The target is a thiol-disulfide oxidoreductase from Rhodobacterales.

Target sequence: MTTRILFNEDCPICNAEICHYQKYAEANDIELYFDQLGKADLSVYGVNKDQAAKRLHVISDGKILHGLPAFRAIWTLMPRYKLLAIVTNIPVIREIATFTYDKILAPILYKSHLRRQAKKAKQT

Starting binder sequence: SKDLEDIIELLTTFQGGLVMEIQEEKQDMKDNEGKKDALQEDDEMDVKILIMLMEIIDEIKYILKQIIKANQ

Co-folded model of the target and the binder:
Amino acid sequence: MTTRILFNEDCPICNAEICHYQKYAEANDIELYFDQLGKADLSVYGVNKDQAAKRLHVISDGKILHGLPAFRAIWTLMPRYKLLAIVTNIPVIREIATFTYDKILAPILYKSHLRRQAKKAKQT
Amino acid sequence: SKDLEDIIELLTTFQGGLVMEIQEEKQDMKDNEGKKDALQEDDEMDVKILIMLMEIIDEIKYILKQIIKANQ
């Protein structure tokens, strides 16, 4: 089973969380592949740069997942975090967590991404 | 008990990322101070929302810590 993770390395929250997962996976010999938004072949994930910046994307068992389902796919592979995958999939909790990520957190982070890209363009 | 402690650690890492994002948003607000447009109001609302998420996560961590104490 091969799992690939596409993350936005310029996003502080995304980078901190994904680096944490990367360290855990390496320490426990969990086979995970981490692709940076700025370097990866996005066609593998079926997305463009804007879509990749809006959500976390994961390829698990040939399926492309995004948002909270993508996080659950990662958590399921990590014995330390399997409980988190189970709890966030319980009805009601699942809907609240999905709404929080999809409608609140991800849009804020995407706006921050756009601001960062605009600042980089001015400095070039 | 160990599983709950690991979740608390993950939530703490996530809060660290939120703090950095909040600081970045506040810096953007300072850089744009004096502009009264939709972008400025949007930044202020985003900061309030991120702070609310921080508070919710603190409550979740408190509950988890109480569950850990109850199982000791």

All structures and binding effects here are computed predictions that only experiments could confirm.

## Design 1

What does E21→R, in the binder's first helix, do to the starting design?

The modelled interface deteriorates, so the start remains the parent, the best design so far. Binder E21 lies against target L109, hydrogen-bonds to S112 and forms a salt bridge with R116. Arginine might repel R116, but the new complex is too uncertain to show this.

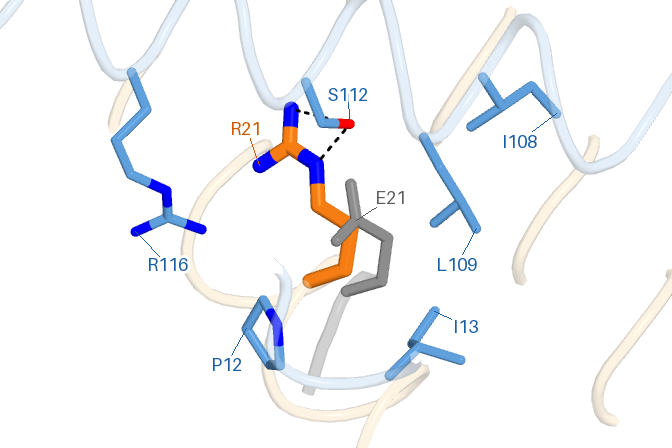
E21→R near target L109, S112 and R116, with the old side chain gray, the new one orange and target residues blue. Only one of the repeated predictions is pictured each time, with dashes for its possible hydrogen bonds; a bond that most other predictions lack is treated as absent in the text.

## Design 2

How does the binder respond to G17→V + E24→V in its first helix?

Predicted binding is reduced, and the parent stays. Binder G17 grazes target I13, while E24 pairs with target R116. Valine could crowd the first site and cannot form a salt bridge at the second, but no reliable structure emerges, and either substitution could be responsible.

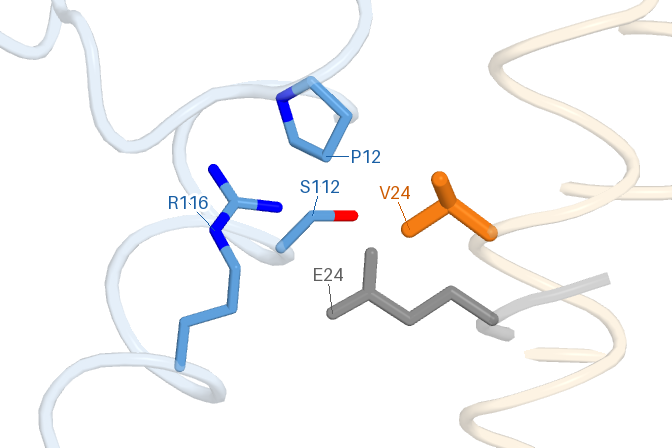
E24→V beside target P12, S112 and R116.

## Design 3

Does shortening a hydrophobic side chain in the first helix with L18→V matter?

Predicted binding is essentially unchanged, and the substitution is not carried forward. Both side chains rest on target I13, which may explain the similar result. Binder T13 also picks up a contact with target H20.

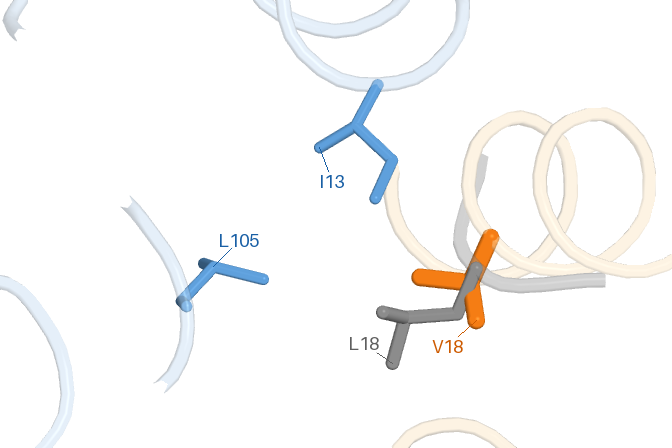
L18→V with target I13 and L105.

## Design 4

What follows from T13→K + E24→Y in the first helix?

The calculation disfavors the pair, and both are dropped. In the parent, binder T13 sits against target A16, and E24 offers a negative charge to target R116. Tyrosine lacks that charge and lysine needs more room than threonine, but their contacts cannot be modelled with confidence.

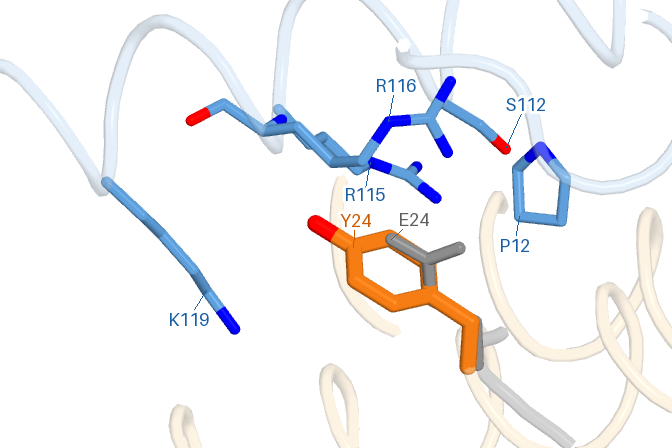
E24→Y near target S112, R115, R116 and K119.

## Design 5

What is the effect of L4→Y + L50→R, one in each helix?

The combination is predicted to be damaging and is set aside. Binder L4 only brushes target L83, whereas L50 rests on target I108. A charge beside that hydrophobic residue could be costly, but the new arrangement is uncertain, and the two effects cannot be separated.

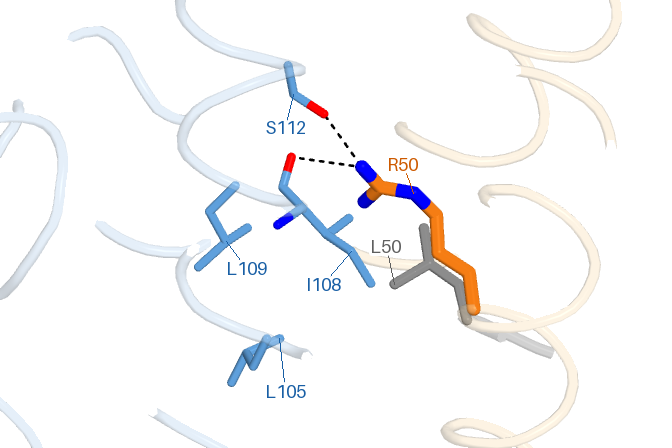
L50→R near target L105, I108 and L109.

## Design 6

How does T13→K fare alone?

It is predicted to be harmful by itself, so the parent stands. The binder's placement is again uncertain. A long, charged side chain may fit poorly where compact threonine meets target A16. Design 4 therefore says little about tyrosine at binder position 24.

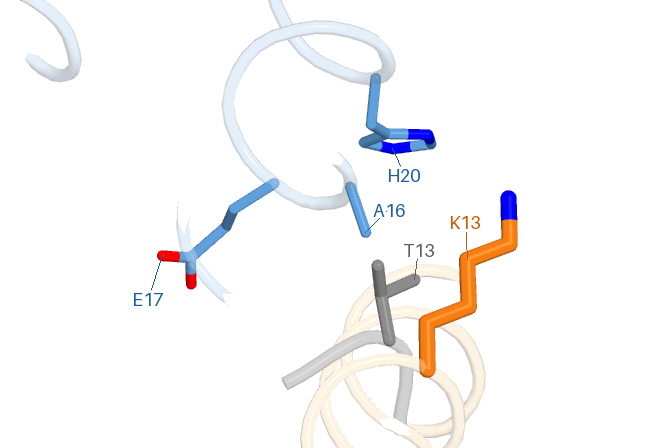
T13→K beside target A16, E17 and H20.

## Design 7

What happens when E21→Q replaces an acid with an amide?

The modelled interface improves, and this design becomes the parent. Binder Q21 gives up the salt bridge with target R116, but keeps the L109 contact and the S112 hydrogen bond and also reaches target I13. Nearby, binder E24 takes over from E25 in hydrogen-bonding to target S112. Since glutamine outperforms both glutamate and arginine, this partly hydrophobic site may prefer an uncharged polar group.

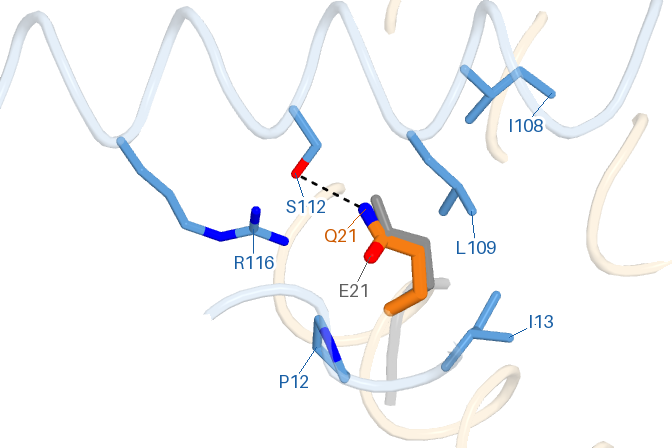
E21→Q among target I13, L109, S112 and R116.

## Design 8

What comes of exchanging a ring for a branched side chain with F14→I, in the first helix?

Predicted binding is greatly improved, and isoleucine is carried forward. Binder F14 touches target I13, E17 and L105, with a backbone hydrogen bond to E17; I14 keeps only the packing against E17. Toward the start of the helix, binder K2 and D3 now meet target R80, and D3 forms a salt bridge with it as E9 loses one. The smaller side chain may let the helix settle better, though the contacts alone do not explain so large a gain.

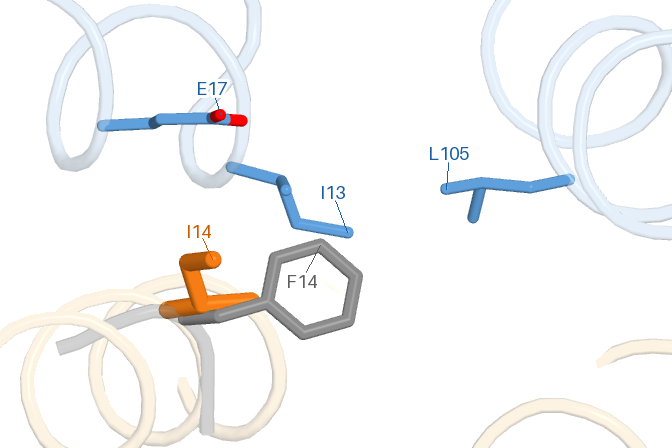
F14→I with target I13, E17 and L105.

## Design 9

How does G17→M + D43→Y, which alters both helices, compare with the parent?

It is strongly disfavored by the calculation, and neither substitution is kept. Where glycine only skims the target, binder M17 presses on target I13 and E17. Binder Y43 lies against target R115 but loses the aspartate's salt bridge. The binder shifts, and its K2 and D3 no longer pack against target R80. Bulk at position 17 may displace the helix, although tyrosine could contribute.

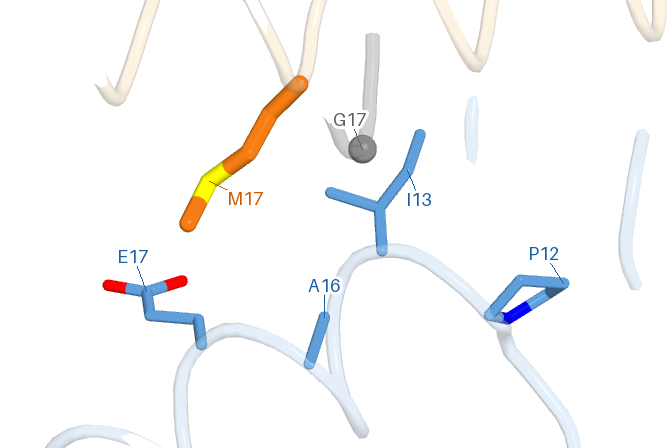
G17→M near target P12, I13, A16 and E17.

## Design 10

Does removing a charge from the second helix with D46→N make a difference?

It is predicted to be harmless but brings no clear gain, so the parent stays. Binder N46 retains the contact with target I108 and loses the salt bridge with K111. Binder D43 now pairs with that lysine, which may compensate.

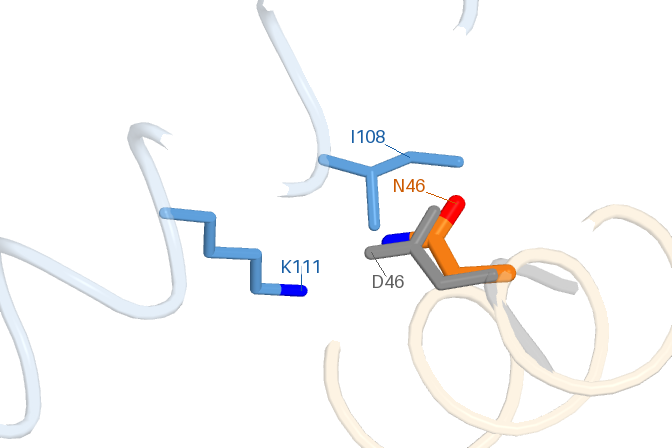
D46→N beside target I108 and K111.

## Design 11

What do the neighboring substitutions D42→E + D43→M do in the second helix?

Together they are predicted to be advantageous, and both enter the parent. The longer binder E42 keeps the salt bridge with target K111 and adds packing against it. Binder M43 trades a salt bridge with target R115 for packing, while Q21 loses a hydrogen bond to target R116. Lysine and arginine have long hydrocarbon stems, so covering them may help, but neither substitution can be credited alone.

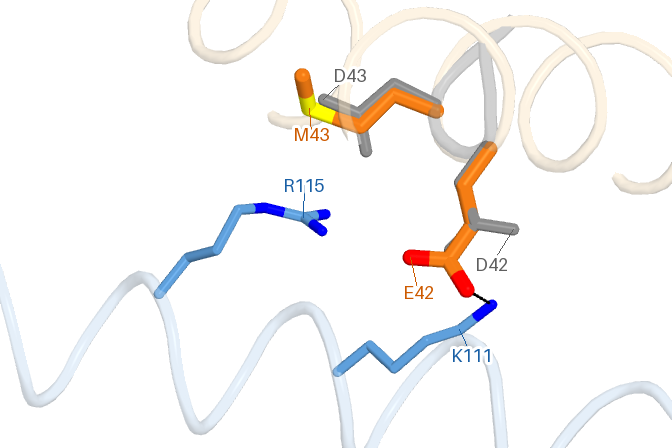
D42→E + D43→M with target K111 and R115.

## Design 12

How do hydrophobic residues fare late in the first helix, with E24→F + D28→L?

Predicted binding is reduced, and the acids are retained. Binder F24 and L28 touch target R116 and R115, respectively, but these positions lose salt bridges with target R115, R116 and K119 and a hydrogen bond to S112. New polar contacts from binder Q21, E25 and E42 apparently do not make up for removing two negative charges opposite this basic patch.

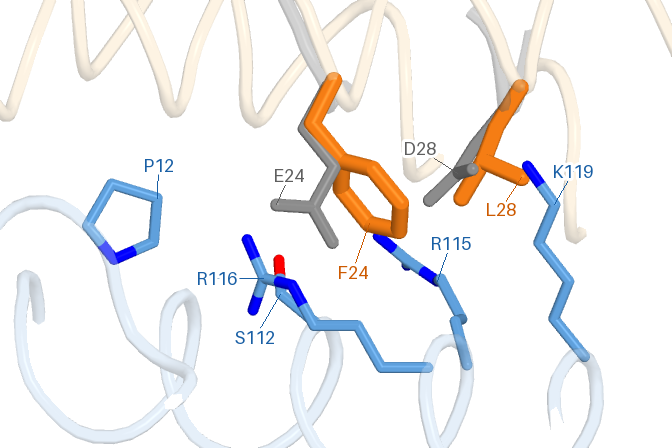
E24→F + D28→L facing target S112, R115, R116 and K119.

## Design 13

What results from D6→S + L18→M in the first helix?

The calculation favors this design, which becomes the parent. Binder S6 stays against target R80 and Y81 without the aspartate's salt bridge to R80, and M18 rests on target I13 as leucine does. Flexible methionine might fit more comfortably, but the contacts reveal neither the reason for the gain nor which substitution supplies it.

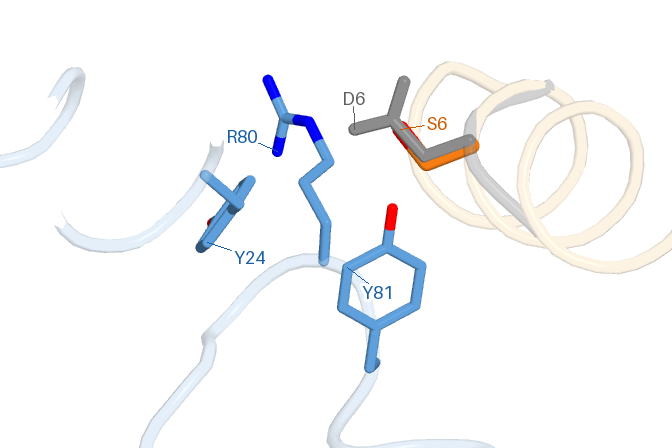
D6→S near target Y24, R80 and Y81.

## Design 14

Where does Q21→Y + I49→L, with one substitution per helix, lead?

The modelled interface deteriorates sharply, and the parent stands. Binder Y21 spreads across target P12, I13, I108, L109 and S112, hydrogen-bonding to the I108 backbone instead of S112. Binder L49 keeps target I108 and adds I104. Meanwhile, binder D28 loses its packing and salt bridge with target R115. The ring may be disturbing its neighbors despite touching more of the target, although leucine could share the blame.

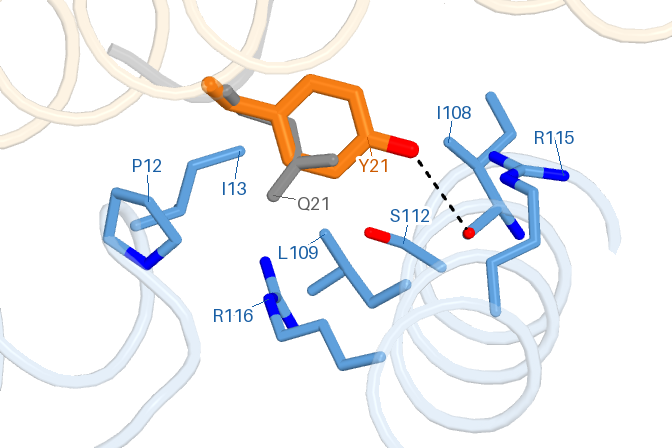
Q21→Y among target P12, I13, I108, L109 and S112.

## Design 15

Does Q40→N in the second helix alter the prediction?

It is predicted to be tolerated, with about the same result as the parent, and is not adopted. Neither amide makes lasting contact with the target, which probably explains the indifference.

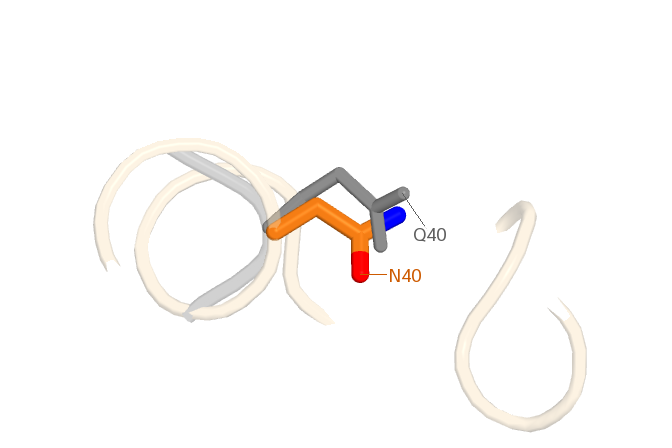
Q40→N, with no target residue close enough to be drawn.

## Design 16

What is the outcome of G17→W + M18→S, side by side in the first helix?

The pair is predicted to be highly damaging and is discarded. Binder W17 replaces glycine's light touch with packing against target I13, A16, E17 and H20, while S18 nearly loses target I13. Some contacts appear elsewhere, but binder K2 no longer packs against target R80, and D3 loses its salt bridge there. Crowding at position 17, lost hydrophobic contact at 18, or both may be responsible.

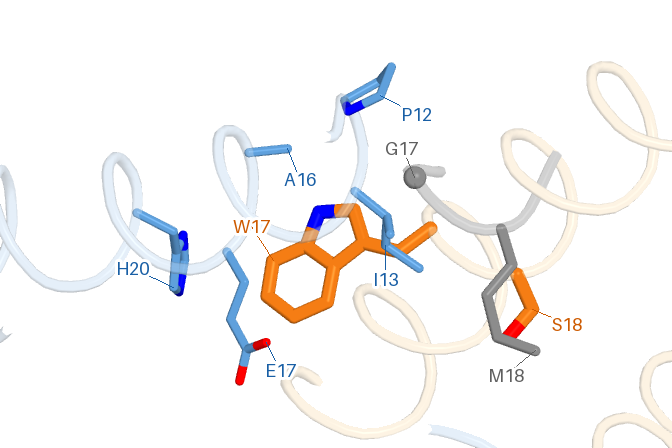
G17→W + M18→S near target I13, A16, E17 and H20.

## What the predictions favor

The best overall is design 13, with predicted binding far better than the start's. It carries D6→S + F14→I + L18→M + E21→Q + D42→E + D43→M.

Final binder sequence: SKDLESIIELLTTIQGGMVMQIQEEKQDMKDNEGKKDALQEEMEMDVKILIMLMEIIDEIKYILKQIIKANQ

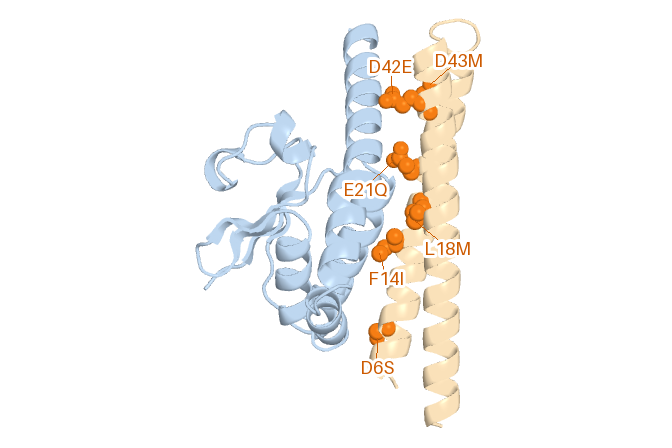
The final complex, with the target pale blue, the binder pale orange and side chains that differ from the start as orange spheres.

The binder's first helix carries most of the modelled interface. The clearest preferences, each tested alone, are isoleucine over phenylalanine at binder position 14, against target E17, and neutral glutamine at 21, between target I13, L109 and S112. Hydrophobic side chains supply much of the rest: binder I7 on target L83 and L84, L10 on target Y21 and Y81, M18 on target I13, and I49 and L50 on target I108.

Opposite target R115, R116 and K119, the predictions favor keeping the acidic pair at binder positions 24 and 28. Not every salt bridge is needed, however: position 46 tolerates an amide, methionine at 43 is favored together with glutamate at 42, and serine at 6 together with methionine at 18.

The predictions argue against lysine at binder position 13 and arginine at 21. Enlarging G17, or placing tyrosine at 21 or arginine at 50, also looks unfavorable, although each of these is tested only alongside another substitution.